The starting design was an 84-residue minibinder directed against a probable molybdenum cofactor guanylyltransferase from the Terrabacteria group.

Target sequence: MKAGGIILAGGKSSRMGTNKALLHVGAKTMIETIISVLRPLFPEIIVVTNEPELYQHLEVRLVKDIIPAKGPLSGIHAGLSVSPYKYNFVVACDMPFIEPKLISYMVEHADGYDVVVPRAGEYLEPLHAVYSKNCIPFIEDCLKKNVTKIIAFYPEIRLYCLDVEVLRRFGDVTRMFFNLNTPADLAQVSMKKASKDW

Starting binder sequence: GFSRDEIMDIALQALFHLYTYHDAHPDKLTDREKKVYLDLAELFLTYKDDDDFDRKMAAFLRDNGMTQEELAELSAEMGRRVDQ

A model of the two together, with the target as the first chain:
């Protein structure tokens, strides 16, 4: 089954009042890493950003938000709306350790569902998930109501939730969904690796 | 030279590439590259504010015998290795 890849590269936290050093340089470095993982899996990669000039060198389709709003639902909406594929894998640009075998598994098991989402412990990973275009009207309803929580529409759709037992088949669950948001986050994981290996 | 934000981005990128390369290619980092890795990780774990960052970055460059431009070159080279 052919699906699209959607990377969300424009968030409020990456542009306003946060440590821009990691997200700005890290997002470009992280986004290049994510593209490298996704390119063998998907015939088309869409990057949703309101600053497309920052990403022109990446040779991907660049899309702005269609319905401006706070939070990631506007980006998911824009990516799904312009994608030619019914199913799309959606990922945040700050997850550099995503596992391609898990992503393929999620896509392969999407038929019959509107969302395929990992559940790592108590929390879902809605920015490492497969979405059907059928989600678009439910996302639009959330945007109209100024609802920012991604999972708010999940009760309205057919959800396949991957539990930790399935996720562990593909690698270290904590690593696969790790967000590198701050310099300290990167330093901690780097030091842990060094302590183990050296 | 580089602004604080620019050198911080370069240093984070360097650490990210060193970590990613080492994770994918165990035993391939040189002793010098391991020192840069550990020193950058320690810097980012311990700096407290902008002035402290500036002091620690200057010490890092001096202790590793490199300029800001050489750190940028190291980061770019490690990035190419990660992509290969």
């Amino acid at each position: 089954m052919k699906a699209g890849g959607i990377i969300l590269a424009g968030g409020k936290s990456s542009r306003m009042g946060t440590n821009k050093a990691l997200l700005h340089v890290g997002a470009k470095t992280m986004i290049e890493t994510i593209i490298s993982v996704l390119r063998p899996l998907f015939p088309e990669i869409i990057v949703v950003t309101n600053e497309p000039e920052l990403y022109q060198h990446l040779e991907v389709r660049l899309v702005k938000d269609i319905i401006p709003a706070k939070g990631p639902l506007s980006g998911i909406h824009a990516g799904l709306s312009v994608s030619p594929y019914k199913y799309n894998f959606v990922v945040a640009c700050d997850m550099p350790f995503i596992e391609p075998k898990l992503i393929s598994y999620m896509v392969e098991h999407a038929d019959g569902y509107d969302v395929v989402v990992p559940r790592a412990g108590e929390y879902l990973e809605p920015l490492h998930a497969v979405y059907s275009k059928n989600c678009i009207p439910f996302i639009e309803d959330c945007l109209k109501k100024n609802v920012t929580k991604i999972i708010a529409f999940y009760p309205e759709i057919r959800l396949y939730c991957l539990d930790v037992e399935v996720l562990r088949r593909f690698g270290d669950v904590t690593r696969m969904f790790f967000n590198l948001n701050t310099p300290a986050d990167l330093a901690q994981v780097s030091m842990k690796k060094a302590s183990k290996d050296w | 030279g580089f602004s604080r934000d620019e050198i911080m981005d370069i240093a984070l990128q360097a650490l990210f590439h060193l970590y990613t390369y080492h994770d994918a290619h165990p035993d391939k980092l040189t002793d010098r590259e391991k020192k840069v890795y550990l020193d950058l990780a320690e810097l980012f774990l311990t700096y407290k504010d902008d002035d402290d960052f500036d002091r620690k970055m200057a010490a890092f460059l001096r202790d590793n015998g490199m300029t800001q431009e050489e750190l940028a070159e190291l980061s770019a080279e490690m990035g190419r290795r990660v992509d290969q």

All structures and outcomes described here were predicted by computation, not measured by experiment.

The binder laid its first two helices against the target's C-terminal region. From helix 1, Leu12, Leu15, Phe16 and Tyr19 covered a largely nonpolar target surface including Pro96, Phe97, Pro183 and Leu186. Binder His22 hydrogen-bonded to target Asp197, and binder Asp23 formed salt bridges with target Arg175 and Lys193. Helix 2 ran alongside, reaching from target Pro183 to Trp198. Each design was compared with the reference, the best design up to that point, initially this one.

## Design 1: L38I/F44Y

The binder was changed by L38I/F44Y, and a large impairment of binding was predicted. In helix 2, Leu38 had rested against target Trp198 and Phe44 against target Pro183. The variant could not be placed reliably on the target. Branching near the backbone at 38 or the added hydroxyl at 44 may have spoiled these nonpolar contacts.

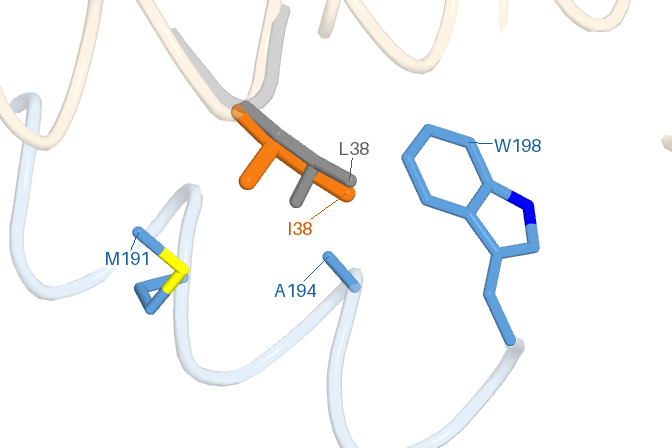
L38I overlaid on the reference pose near target Met191, Ala194 and Trp198, with the old side chain gray, the new one orange and target residues blue. These views use one predicted model apiece and draw its polar contacts as dashes; some don't hold up in repeat predictions, and the text doesn't count them.

## Design 2: L15Y/Y47R

Variant L15Y/Y47R behaved in the prediction as a severely compromised binder. Leu15 of helix 1 had fitted against target Leu186, Ala187 and Ser190, whereas the binder's loop residue Tyr47 only grazed target Pro183. No dependable binding arrangement emerged. Tyrosine may have been too bulky at 15, although the new charge at 47 could also have contributed.

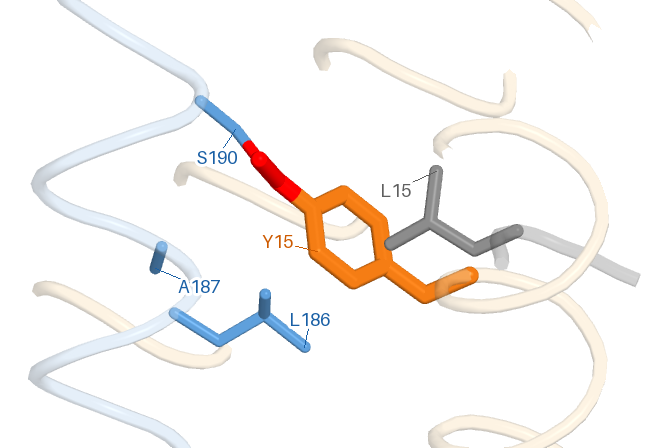
L15Y beside target Leu186, Ala187 and Ser190.

## Design 3: Q13L/L45E

Q13L/L45E made predicted binding much weaker. Gln13 of helix 1 had no consistent partner, but Leu45 of helix 2 had lain against target Ala187, Gln188 and Met191. The variant's position was uncertain. A charged glutamate on that mostly nonpolar patch was a plausible cause, though it was not tested alone.

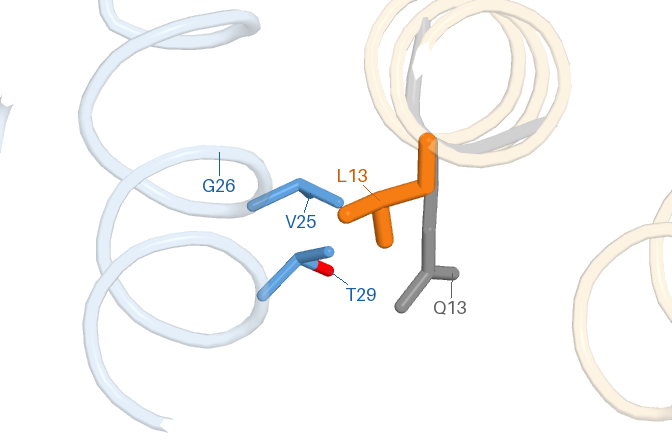
Q13L overlaid on the reference pose near target Val25, Gly26 and Thr29.

## Design 4: L38Y/A41M

For L38Y/A41M, computed binding was far weaker than that of the reference. Both changes enlarged helix 2 side chains, where Leu38 had met target Trp198 and Ala41 had met target Ala187. No convincing complex resulted, perhaps because the extra bulk held the helix away from the target.

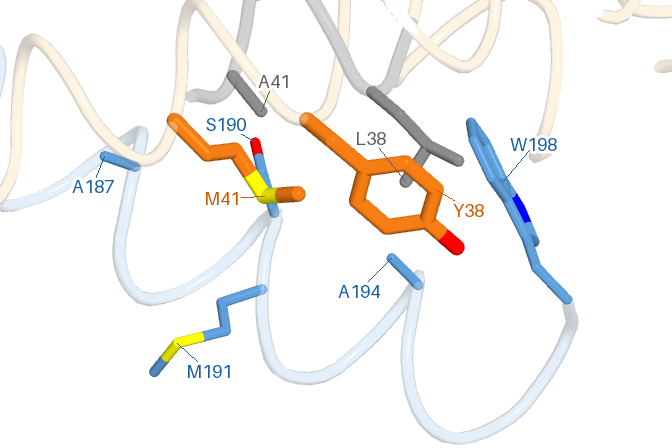
L38Y/A41M among target Ala187, Ser190, Met191, Ala194 and Trp198.

## Design 5: M8W/L29F

With M8W/L29F, the expected consequence was impaired binding. In helix 1, Trp8 reached target Asn19 and Pro183, where methionine had made no lasting contact. The binder's loop residue Phe29 touched target Trp198, as leucine had.

Elsewhere, binder Phe16 and Thr20 gained target His24 and Val25, respectively, and the backbone of binder Tyr19 hydrogen-bonded to target Lys193. However, binder His22 lost its hydrogen bond to target Asp197, while binder Leu15 and Asp23 lost packing with target Ser190 and Lys193. The larger rings may have shifted the binder at a net cost.

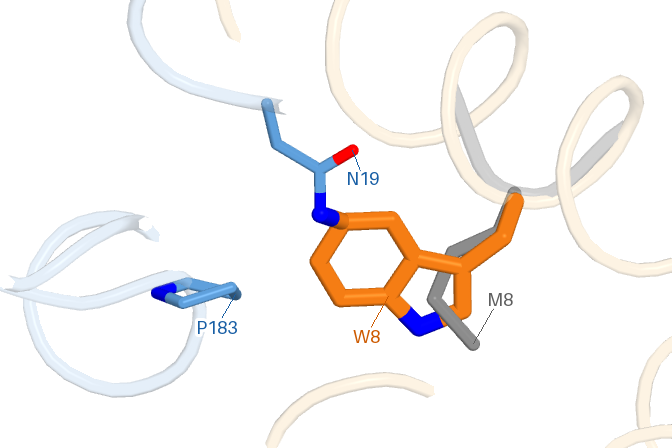
M8W beside target Asn19 and Pro183, with the old binder overlaid on the new pose.

## Design 6: L38V/F44Y

Variant L38V/F44Y was modelled as a much poorer binder. It had no well-defined placement in which to judge the former contacts of Leu38 with target Trp198 and Phe44 with target Pro183. Because design 1 shared F44Y, the hydroxyl could have explained both results, but so could the replacement of Leu38.

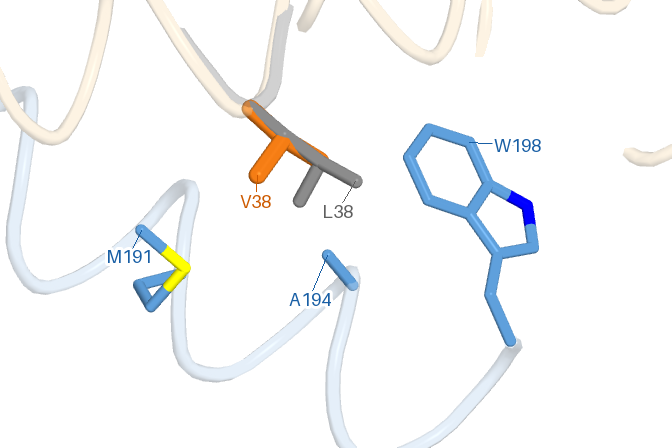
L38V overlaid on the reference pose near target Met191, Ala194 and Trp198.

## Design 7: F16I

F16I greatly weakened predicted binding. Phe16, in the middle of helix 1, had contacted target Pro96 and Leu186, and this change alone left the binder without a reliable pose. The shorter, branched isoleucine probably could not fill the space occupied by the flat ring, so being hydrophobic was not enough.

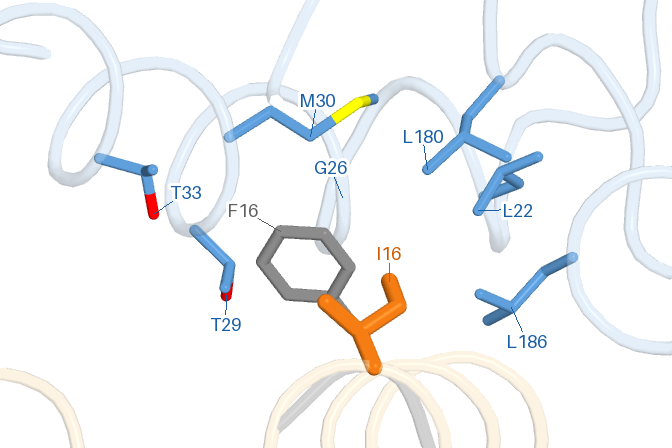
F16I overlaid on the reference pose near target Leu22, Gly26, Thr29, Met30, Thr33, Leu180 and Leu186.

## Design 8: M8L/L29Y

The M8L/L29Y variant was expected to bind far more weakly than the reference. Binder Met8 had lacked a stable partner, while binder Leu29 had leaned on target Trp198. The variant's placement was unresolved. Together with design 5, this suggested that rings suited position 29 poorly, although position 8 changed in both.

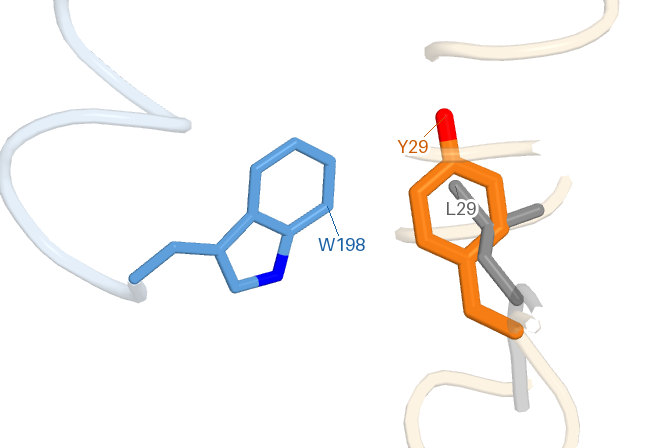
L29Y overlaid on the reference pose beside target Trp198.

## Design 9: M8F/Y19F

Changing the binder by M8F/Y19F enhanced predicted binding. Phe8 gained a contact with target Pro183 that methionine had lacked. Phe19 retained the tyrosine's contacts with target Phe97, Val189, Ser190 and Lys193. Binder Phe16 also reached target Leu23 and His24, while binder Leu15 lost target Ser190.

A ring against proline and the removal of a hydroxyl from a largely nonpolar site were both plausible benefits, but they could not be separated. This design became the reference.

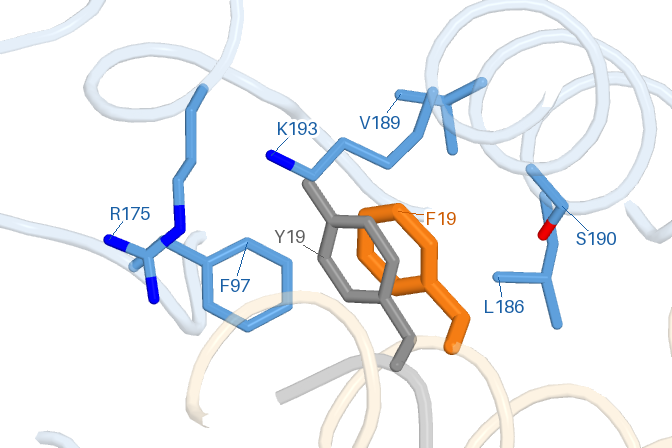
Y19F among target Phe97, Arg175, Leu186, Val189, Ser190 and Lys193.

## Design 10: T20I

Variant T20I behaved computationally as an improved binder. Thr20 of helix 1 had only brushed target Val25 and Phe97, whereas isoleucine settled against both. Replacing a hydroxyl with a larger hydrocarbon group probably suited these nonpolar neighbors, even though binder Tyr37 lost contact with target Ala194. The change was carried forward.

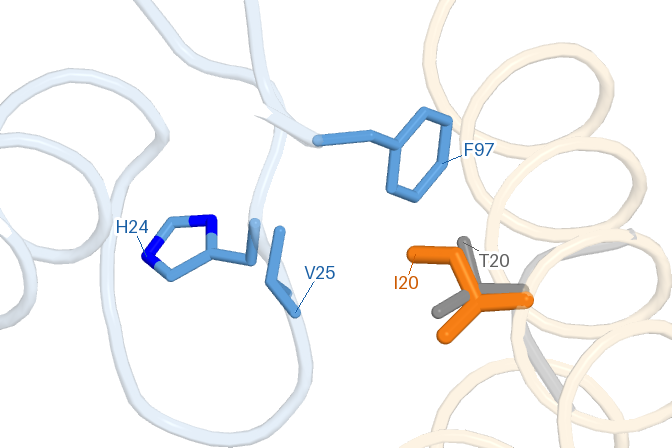
T20I beside target His24, Val25 and Phe97.

## Design 11: L12V/V82I

L12V/V82I made modelled binding stronger. Binder Val12 kept target Pro183 but gave up the leucine's contacts with target Leu23 and Leu186. In helix 4, Ile82 met target Val25 and Gly26, as valine had.

Binder Phe19 exchanged target Lys193 for Phe178, and binder Tyr37 lost its hydrogen bond to the backbone of target Ser190. A smaller residue at 12 may have let helix 1 settle differently, but the contacts did not clearly explain the gain. Both changes entered the reference.

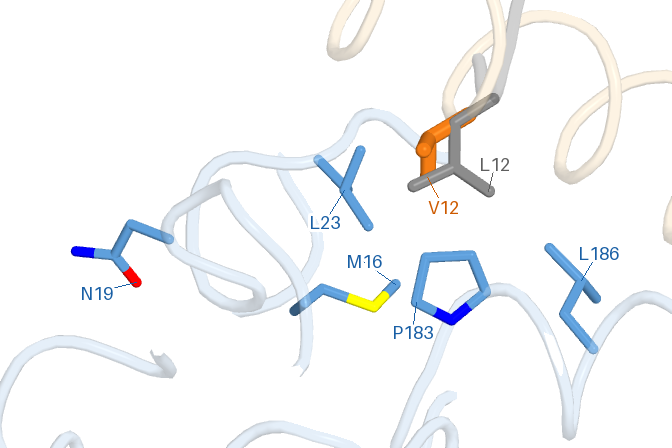
L12V among target Met16, Asn19, Leu23, Pro183 and Leu186.

## Design 12: Q13N/H17N

Predicted binding of Q13N/H17N fell far below that of the reference. In helix 1, Gln13 had by now come to touch target Leu23 and His24 and hydrogen-bond to the His24 backbone. Asn13 kept only the packing with His24. Binder His17 had touched target His24 and bonded to the backbone at His24 and Gly26, whereas Asn17 kept only the Gly26 bond. Binder Phe19 also lost target Phe178. Asparagine apparently lacked the reach to engage this target loop fully.

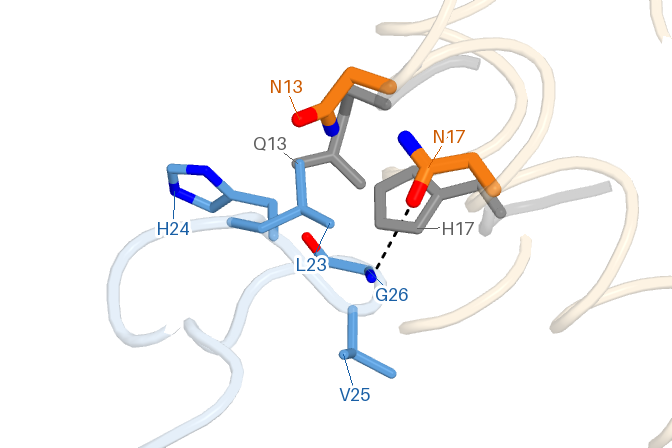
Q13N/H17N beside target Leu23, His24, Val25 and Gly26.

## Design 13: I20P/Y37W

The changes I20P/Y37W brought a large predicted loss of binding. Binder Ile20 had contacted target Val25, while Tyr37 of helix 2 had hydrogen-bonded to target Ser190 and rested against it and Trp198. No trustworthy pose was found. Proline could have disrupted helix 1, and tryptophan added bulk while removing the tyrosine hydroxyl.

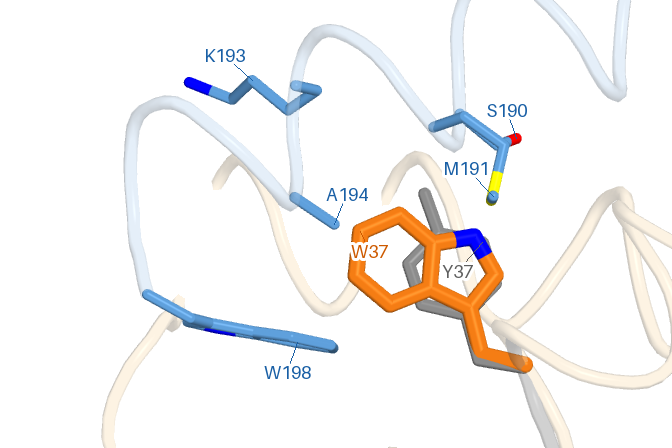
Y37W overlaid on the reference pose near target Ser190, Met191, Lys193, Ala194 and Trp198.

## Design 14: V12L/I20T

Variant V12L/I20T, which restored two starting residues, was computed to be a poorer binder. Leu12 added target Leu186 to its Pro183 contact, but Thr20 only skimmed target Val25 and Phe97, where isoleucine had sat firmly against Val25. Binder Phe19 returned from target Phe178 to Lys193, and binder Tyr37 regained its bond to the target Ser190 backbone. The result agreed with the benefit of Ile20 in design 10, leaving the share of position 12 uncertain.

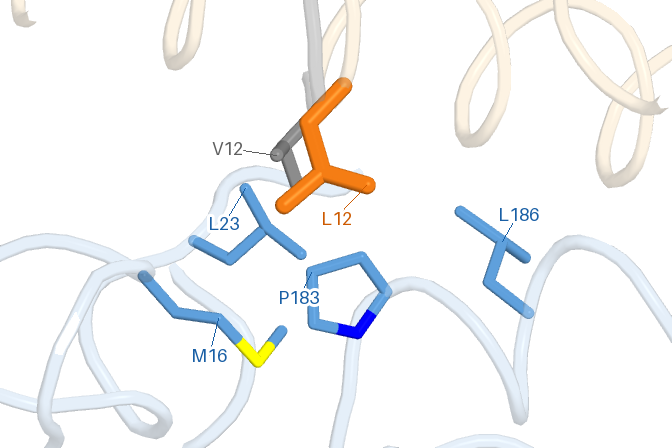
V12L among target Met16, Leu23, Pro183 and Leu186.

## Design 15: H17Y/I82A

H17Y/I82A made expected binding much weaker. Binder Tyr17 touched target Val25 and Gly26 and kept the Gly26 backbone hydrogen bond, but lost the histidine's interactions with target His24. Binder Ala82 no longer reached target Val25 or Gly26 consistently. Binder Gln13 also lost target His24, and binder Phe16 lost target Leu23. As in design 12, a looser hold on this loop was the likely cause.

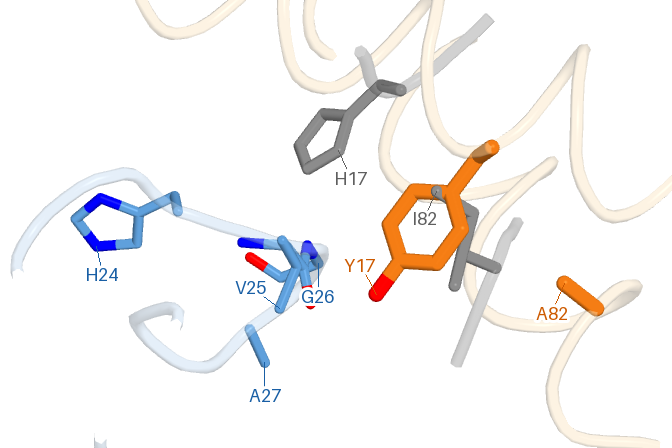
H17Y/I82A beside target His24, Val25, Gly26 and Ala27.

## Design 16: H22R

For H22R, predicted binding was weaker than that of the reference. His22, late in helix 1, had contacted target Lys193, Asp197 and Trp198 and hydrogen-bonded to Asp197. Arginine still touched Lys193 and Trp198 and bonded to the Lys193 backbone, but lost Asp197 despite their opposite charges. The compact histidine probably fitted that geometry better.

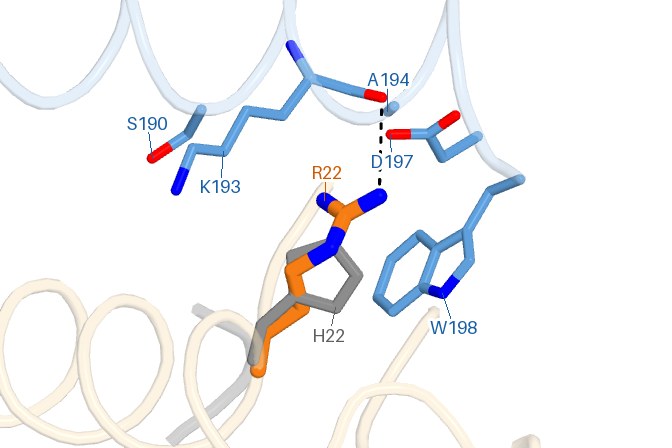
H22R among target Ser190, Lys193, Ala194, Asp197 and Trp198.

## The final design

Design 11 was the best overall, carrying M8F/L12V/Y19F/T20I/V82I. It had a confidently modelled interface and was predicted to bind far better than the starting design.

Final binder sequence: GFSRDEIFDIAVQALFHLFIYHDAHPDKLTDREKKVYLDLAELFLTYKDDDDFDRKMAAFLRDNGMTQEELAELSAEMGRRIDQ

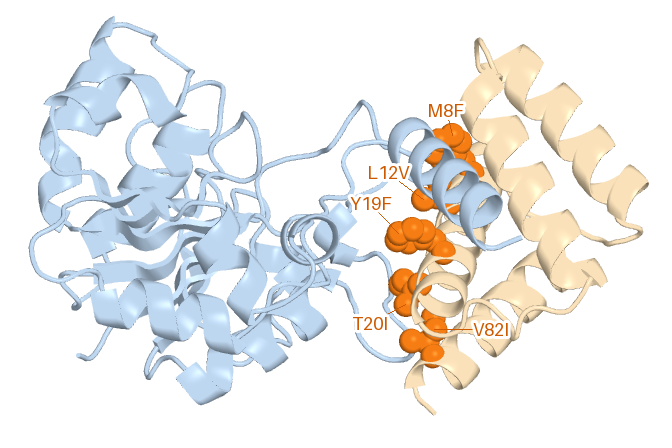
The final complex, with the target pale blue, the binder pale orange and side chains that differ from the start as orange spheres.

The predictions favored a nonpolar face on helix 1. Phe16 lay among target Leu23, Met30, Pro96, Leu180 and Leu186, and Ile20 met target Val25. Single changes supported both choices. Paired changes supported Phe8 and Val12 against target Pro183, Phe19 against target Phe97 and Phe178, and Ile82 against target Val25.

Around this core, the predictions favored polar side chains of the right reach: Gln13 and His17 for the backbone of the target's His24 loop, and His22 for target Asp197. Binder Asp23 kept its salt bridge to target Arg175, although it was never varied.

They also favored retaining binder Leu15, Leu29, Tyr37, Leu38, Ala41, Phe44 and Leu45 along the target surface from Pro183 to Trp198. Isoleucine at 16 and arginine at 22 were disfavored on their own. On the less certain evidence of paired changes, the features to avoid were added bulk or charge along that surface, shorter side chains facing the His24 loop, and proline within helix 1.